The target was a pyridoxamine 5'-phosphate oxidase family protein from Gordonia: MALTKPEREAFLSEPHVAALSVEAEPGRAPLTVPVWYQYEPGGRPWLLTGTESRKLQLIRTAGRFTLMVDEVSPRLMYVAVSGDAVDMVPGTRGDLQEMAARYLPPQAVDPYVEMAEKDHGPQTKLFLEPKQWVSLDLGAL

The starting binder was an antibody Fv: VH: QVQLVQSGAEVKKPGASVKVSCKAFGYTFTDYFIHWVRQAPGQGLEWVGWINPKYGRTNYAQKFQGRVTMTRDTSISTAYMELSRLRSDDTAVYYCARGTISPFILDIWGQGTMVTVSS VL: DIQMTQSPSSVSASVGDRVTIACRASESIDTNVNWYQQRPGKAPQLLIYAADILQSGVPSRFSGSGSGTDFTLTINSLQPEDFATYYCQQRDEYPFTFGGGTKLEIK

Backbone model:
């Protein structure tokens, strides 16, 4: 059974690890990698990625991408949202801290931010303008 | 037995705050949303908002933005709703109810908590 | 906000009667409507969700139908325990609004 708009937005607002999928060169399967993202119902998902990352290069070329999140307990379900890549701006330390705090326990946030700034290079903050949703609730296990 | 048990009746003066509790029994508290719904005397039902106990995320009806705060303590399987700057038209029975993320249905309800606001 | 308009506001009926309660949404909500029963002095109880799916433990004399904007709850062969107030609720968009209720009274 597909999720309603409030249901899929509520699910996406939770800190699931998303599969990001973006089309690659003609003749190749899409690039699919795990990402962290931030989302509030009714809004645009956003994510941070290395400014020189392959995923961002492909997103710039395609102009669009998909985020998919899922859960197996207490219910087996997924939500995917696709749309246009918009508003690519330099990511800040504050954006990185916000993202880390969403997924990590408090004591791990500062160490992660330090490692990411040292090892990941400049970050781009990228927004998704939602255009299409696909969702399914397969029921409780 | 799956059930939600709410705190007792409250009498408050205008301008005060009230905090109602809702304790869950017989199921995994973090697997379900807790919704709050109120009913003024002789009136219908009005949705206030929900909290996802797993993450603490909330969504409030626009009418209550800025006056309502929903929280939880997962160690005691308890949700809370606090309503501030009370006025006489906040007099109502306040229900908590359990809901899944999909479908968003309210399948188990607490017994209700009467909040009376009078000067 | 989506408004849910219930009719009638009240109805008198006898045990064994068939009663139909209507609920109209101010915009299309597909089948995203729930029905609740509230007995006097008690919390509401879920009867029907997704317009026509009976909640577990609900007697088969209850049925729901509709899609889009017009929905009905039907009770066949009323029983004494069915004298209560009935509410529809939409779950298509925030805030999850309820209808004004239909009070079913014994004649």
């Amino acid at each position: 059974m597909a999720l309603t708009k409030p249901e899929r937005e509520a699910f996406l607002s939770e800190p699931h690890v998303a599969a990001l999928s973006v089309e690659a060169e003609p003749g190749r399967a899409p690039l699919t990698v795990p990402v962290w993202y931030q989302y509030e119902p009714g809004g645009r998902p956003w994510l941070l990625t290395g400014t020189e990352s392959r995923k961002l290069q492909l997103i710039r070329t395609a102009g669009r991408f998909t985020l998919m999140v899922d859960e197996v307990s207490p219910r087996l379900m997924y939500v995917a949202v696709s749309g246009d890549a918009v508003d690519m701006v330099p990511g800040t330390r504050g954006d990185l801290q916000e993202m880390a705090a969403r997924y990590l326990p408090p004591q791990a946030v500062d160490p992660y931010v330090e490692m990411a700034e040292k090892d990941h290079g400049p970050q781009t903050k990228l927004f998704l303008e939602p255009k299409q949703w696909v969702s399914l609730d397969l029921g409780a296990l | 037995q799956v059930q939600l048990v709410q705190s007792g009746a409250e009498v408050k003066k205008p301008g005060a705050s009230v905090k109602v509790s809702c304790k869950a029994f017989g199921y995994t508290f973090t697997d379900y949303f807790i919704h709050w719904v109120r009913q003024a005397p002789g009136q219908g039902l009005e949705w206030v908002g929900w909290i996802n106990p797993k993450y603490g995320r909330t969504n409030y009806a626009q009418k209550f933005q800025g006056r309502v705060t929903m929280t939880r303590d997962t160690s005691i399987s308890t949700a809370y709703m606090e309503l501030s700057r009370l006025r006489s038209d906040d007099t109502a029975v306040y229900y908590c109810a359990r809901g899944t993320i999909s479908p968003f249905i309210l399948d188990i309800w607490g017994q209700g908590t009467m909040v009376t606001v009078s000067s | 906000d989506i408004q849910m308009t219930q009719s009638p506001s009240s109805v008198s009926a006898s045990v064994g009667d068939r009663v139909t309660i209507a609920c109209r949404a101010s915009e299309s909500i597909d089948t995203n409507v729930n029905w609740y029963q509230q007995r006097p002095g008690k919390a509401p109880q879920l009867l029907i969700y997704a317009a026509d799916i009976l909640q577990s433990g609900v007697p088969s004399r209850f049925s729901g139908s509709g899609s889009g904007t017009d929905f009905t709850l039907t009770i066949n062969s009323l029983q004494p325990e069915d004298f209560a107030t009935y509410y529809c609720q939409q779950r298509d968009e925030y805030p999850f609004t309820f209808g004004g209720g239909t009070k079913l009274e014994i004649k």

The site centered on the target's N-terminal helix, including Pro6, Glu7, Ala10 and Ser13, and extended to nearby loops and to strand residues Met77 and Asp137. Binder residues are marked VH or VL and numbered sequentially along each chain; unmarked residues belong to the target. All structures and binding effects described here were computed, not measured. Each trial was built on and compared with the best design so far, called the reference.

Trial 1 made the replacement VH p.Ser102Tyr in CDR-H3. The serine had hydrogen-bonded to Glu7, Asp137 and, through its backbone, Arg75. Predicted affinity fell sharply. The complex could not be modelled reliably, perhaps because an aromatic ring was too large for this polar niche.

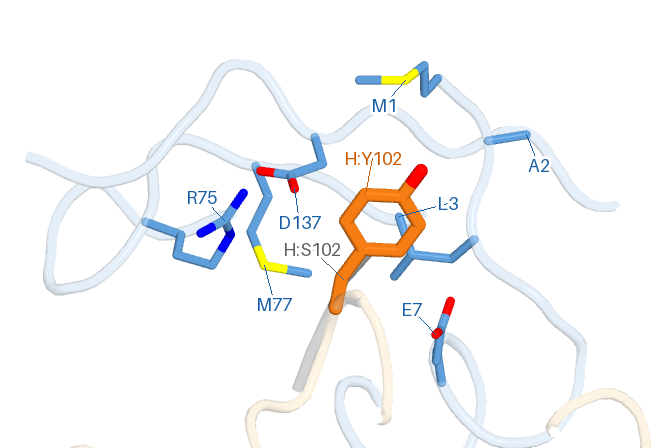
VH p.Ser102Tyr near Glu7, Arg75 and Asp137, with the old side chain gray, the new one orange and target residues blue. Here and below, any dashes link polar atoms that lie close in one sampled model; a bond that most other predictions lack is treated as absent in the text.

Trial 2 tested VH p.Arg57Gln in CDR-H2, where arginine had hydrogen-bonded to Ser13 and formed a salt bridge with Glu40 while lying near Arg102. Predicted affinity rose greatly, and the variant became the reference. Glutamine kept a hydrogen bond to the Ser13 backbone. Relief from repulsion by Arg102 probably outweighed the lost salt bridge.

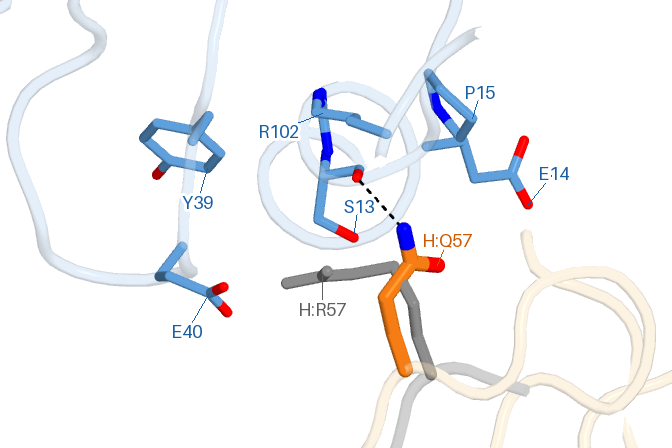
VH p.Arg57Gln beside Ser13, Glu40 and Arg102.

Trial 3 combined VH p.Phe33Gln + VH p.Trp50Met + VL p.Glu93Phe. Both VH rings had rested against Ala10, while the glutamate had grazed Pro6. Predicted affinity was much lower. VL Phe93 reached Pro41, but neither new VH residue held a contact, and VH Ser102 lost its bond to Glu7. Removing the aromatic cover from Ala10 was a plausible cause, though no replacement was tested alone.

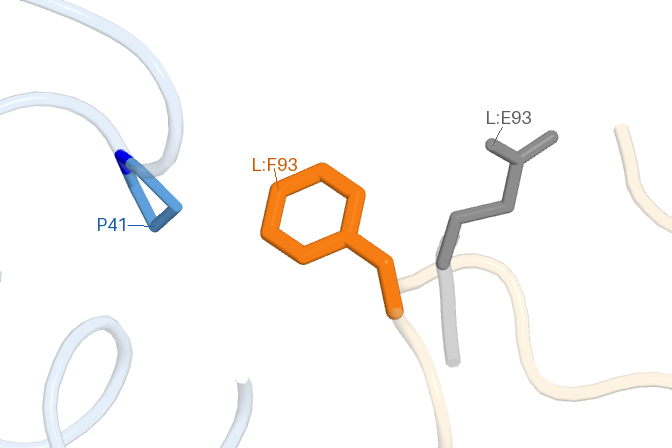
VL p.Glu93Phe near Pro41, with the old binder superimposed on the new pose.

Trial 4 paired VL p.Glu93Phe + VL p.Tyr94Thr in CDR-L3. Whereas the glutamate had only brushed Pro6, the tyrosine had lain against it and hydrogen-bonded to its backbone. The pair was expected to reduce affinity greatly. VL Phe93 now met Lys5, and VL Thr94 scarcely reached Pro6. Threonine retained a hydroxyl but was probably too short to stand in for tyrosine.

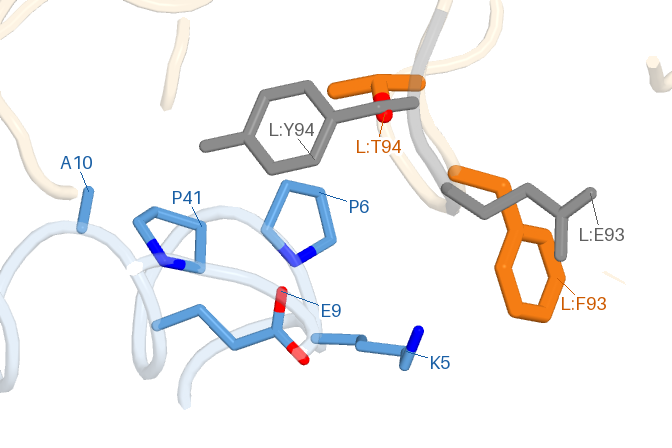
VL p.Glu93Phe + VL p.Tyr94Thr around Lys5, Pro6 and Glu9.

Trial 5 introduced VL p.Arg91Glu + VL p.Tyr94Arg, changing a salt-bridge partner of Glu7 and the tyrosine on Pro6. A large fall in predicted affinity followed. VL Arg94 paired with Glu9 and touched Pro41 but left Pro6, while VL Glu91 placed a negative charge beside Glu7. Both that repulsion and the lost Pro6 contacts may have contributed.

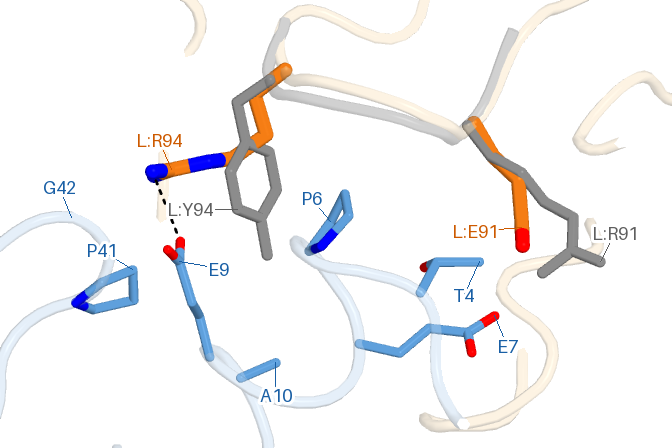
VL p.Arg91Glu + VL p.Tyr94Arg near Pro6, Glu7, Glu9 and Pro41.

Trial 6 comprised VH p.Tyr55Pro + VH p.Asn59Tyr + VH p.Thr100Val. The original tyrosine had covered Glu14 and Pro15; the asparagine and threonine had lightly touched Pro41 and Arg75, respectively. Predicted affinity fell. VH Tyr59 and VH Val100 packed more fully against those partners, but VH Pro55 reached only Pro15, and VH Gln57 lost its hydrogen bond. Proline may have cost both packing and a suitable CDR-H2 shape.

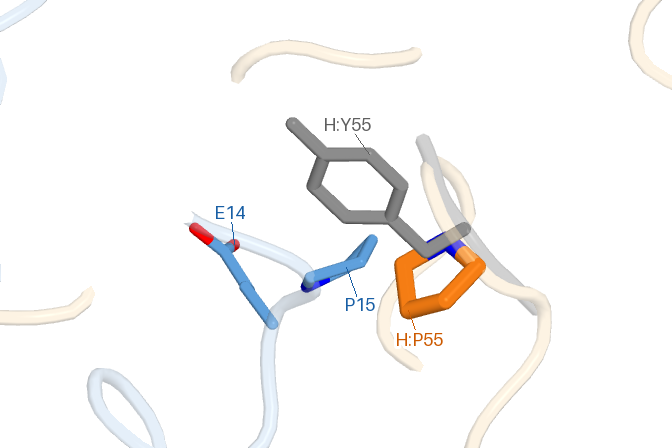
VH p.Tyr55Pro beside Glu14 and Pro15.

Trial 7 made VH p.Lys54Arg + VH p.Asn59Phe in CDR-H2. The lysine had lacked a stable contact, and the asparagine had skimmed Pro41. Predicted affinity was higher, and both replacements entered the reference. VH Arg54 formed a salt bridge with Glu71 and leaned on Pro74, while VH Phe59 settled against Pro41. Either could have helped, since flat guanidinium and phenyl groups both pack well against proline rings.

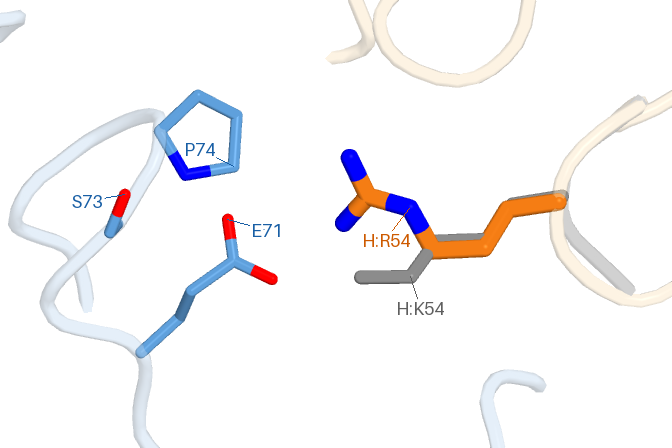
VH p.Lys54Arg with Glu71, Ser73 and Pro74.

Trial 8 tested VH p.Ser102Arg + VL p.Tyr94Asp, altering the serine between Glu7 and Asp137 and the tyrosine on Pro6. Predicted affinity fell steeply. Although VH Arg102 formed salt bridges with both acids, neighboring VH Ile101 lost Ala10, Phe11 and Met77, and VL Asp94 made no lasting contact. The new charge pairs apparently could not repay the packing lost at two places.

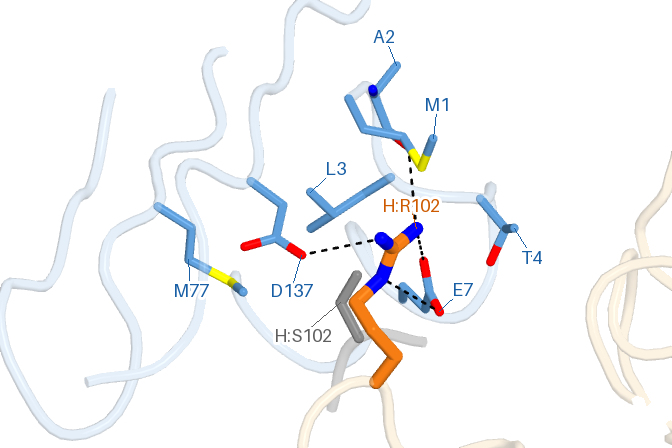
VH p.Ser102Arg among Ala2, Glu7, Met77 and Asp137.

Trial 9 joined VH p.Asn52Pro + VL p.Asn32Pro + VL p.Tyr94Arg. The old residues had, in order, hydrogen-bonded to Glu14, brushed Thr4 and held Pro6. Predicted affinity was far lower. No dependable model of the complex emerged, so contacts could not explain the result. The prolines might have distorted their loops, compounding removal of the tyrosine.

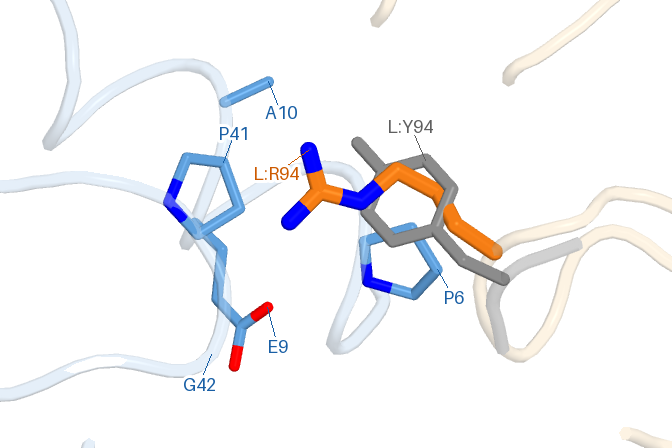
VL p.Tyr94Arg near Pro6, Glu9 and Pro41, with the variant superimposed on the reference pose.

Trial 10 introduced VH p.Asp31Gly + VH p.Arg54Lys + VH p.Ser102Gly. The aspartate and arginine had contacted Pro74, the arginine had also paired with Glu71, and the serine had bonded to Glu7, Arg75 and Asp137. Together the replacements were expected to reduce affinity severely. VH Gly31 and VH Lys54 held no contacts, and VH Gly102 only grazed the serine's partners. The missing hydroxyl and added backbone flexibility were plausible contributors.

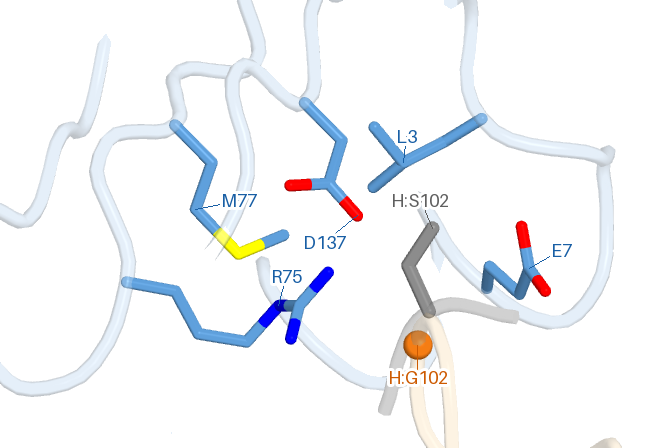
VH p.Ser102Gly near Glu7, Arg75 and Asp137.

Trial 11 combined VH p.Asn52Arg + VH p.Ile101Leu + VL p.Phe96Ala. The asparagine had bonded to Glu14, the isoleucine had nestled against Ala10, Phe11 and Met77, and the phenylalanine had flanked Pro6. Predicted affinity fell far below that of the reference. The binder could not be placed with confidence. Crowding by arginine, altered branching in leucine or a cavity left by alanine could each have spoiled the fit.

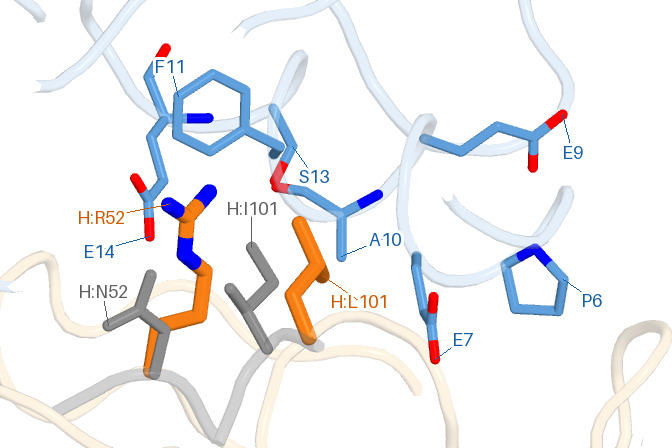
VH p.Asn52Arg + VH p.Ile101Leu near Ala10, Phe11 and Glu14, with the variant overlaid on the reference pose.

Trial 12 made the single replacement VH p.Ile101His, at the residue facing Ala10, Phe11 and Met77. Predicted affinity was lower. Histidine left all three and lay against Arg75 instead, suggesting that this hydrophobic patch suited an aliphatic side chain better than a polar ring.

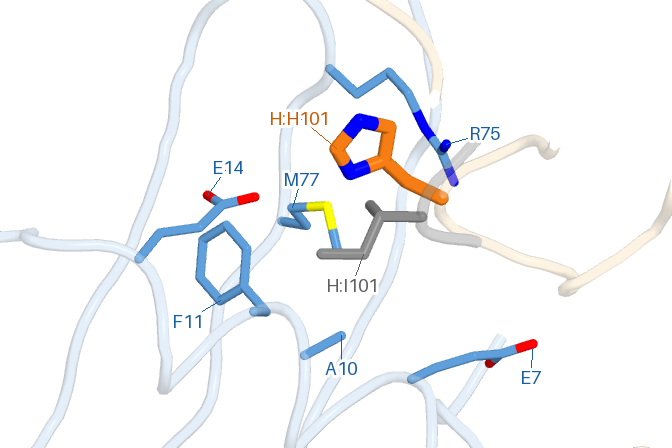
VH p.Ile101His with Ala10, Phe11, Arg75 and Met77.

Trial 13 tested VH p.Gln57Ile + VH p.Thr100Pro + VL p.Arg91Met. The glutamine had bonded to the Ser13 backbone, the threonine had skimmed Arg75, and the arginine had paired with Glu7. The combination was expected to enhance affinity and became the reference. VH Ile57 packed against Ser13, VH Pro100 had no stable contact, and VL Met91 just reached Thr4 and Pro6. These contacts did not readily explain the gain. Isoleucine packing or a stiffer CDR-H3 may have helped, and the Glu7 salt bridge appeared dispensable in this setting.

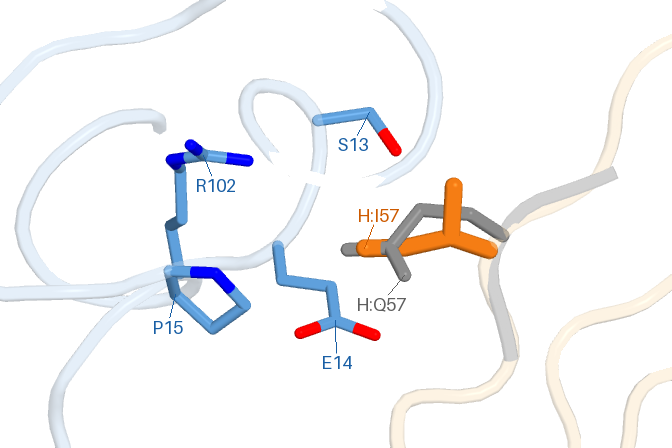
VH p.Gln57Ile beside Ser13, Pro15 and Arg102.

Trial 14 comprised VH p.Arg54Lys + VH p.Phe59Asn + VH p.Ile105Thr. In this reference, the arginine had rested on Pro74 and the phenylalanine on Pro41, while the isoleucine had no regular partner. Predicted affinity was essentially unchanged, and the reference was kept. None of the new residues engaged the target steadily, although VH Ser102 regained packing against Asp137. The two proline contacts may have mattered little here, or their loss may have been offset.

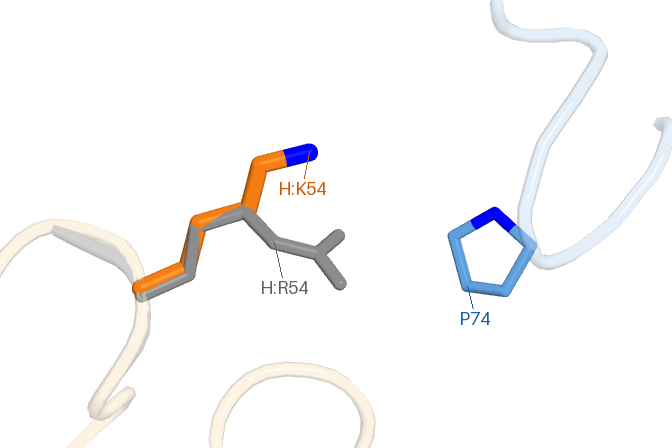
VH p.Arg54Lys near Pro74.

The best design overall came from trial 13 and had a much higher predicted affinity than the start. It carried VH p.Lys54Arg + VH p.Arg57Ile + VH p.Asn59Phe + VH p.Thr100Pro + VL p.Arg91Met, and its interface was modelled with confidence.

Its sequence was: VH: QVQLVQSGAEVKKPGASVKVSCKAFGYTFTDYFIHWVRQAPGQGLEWVGWINPRYGITFYAQKFQGRVTMTRDTSISTAYMELSRLRSDDTAVYYCARGPISPFILDIWGQGTMVTVSS VL: DIQMTQSPSSVSASVGDRVTIACRASESIDTNVNWYQQRPGKAPQLLIYAADILQSGVPSRFSGSGSGTDFTLTINSLQPEDFATYYCQQMDEYPFTFGGGTKLEIK

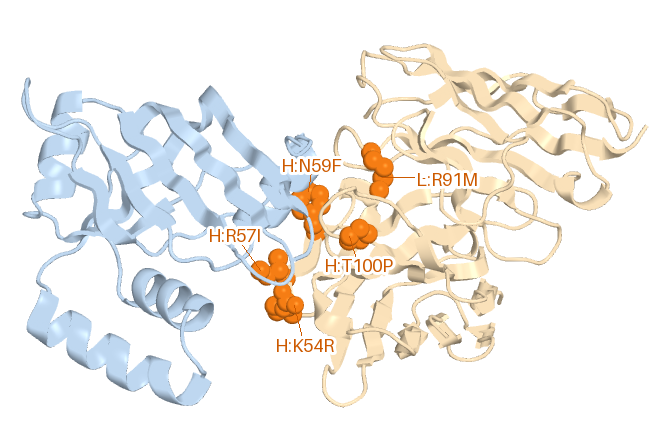
The whole final complex, with the target pale blue, the binder pale orange and side chains that differ from the start as orange spheres.

Overall, the predictions favored a close, largely aromatic fit around the target's N-terminal helix. VH Phe33, VH Trp50 and VH Phe104 covered Ala10, while VL Tyr94 and VL Phe96 held Pro6. Alongside them, VH Asn52 bonded to Glu14, and VH Tyr55 lay over Glu14 and Pro15. Support for these residues came from modelled contacts and combined replacements. Single replacements more directly supported hydrophobic VH Ile101 against Ala10, Phe11 and Met77, small hydroxyl-bearing VH Ser102 between Glu7 and Asp137, and an uncharged residue at VH position 57, near Arg102. The benefit of VH Arg54 and VH Phe59 was less certain.

The predictions disfavored bulk at VH position 102, like charges facing across the interface, and combinations that stripped rings from the helix or put proline at VH position 52 or 55. Designs that kept the central packing were favored over those that exchanged it for new salt bridges.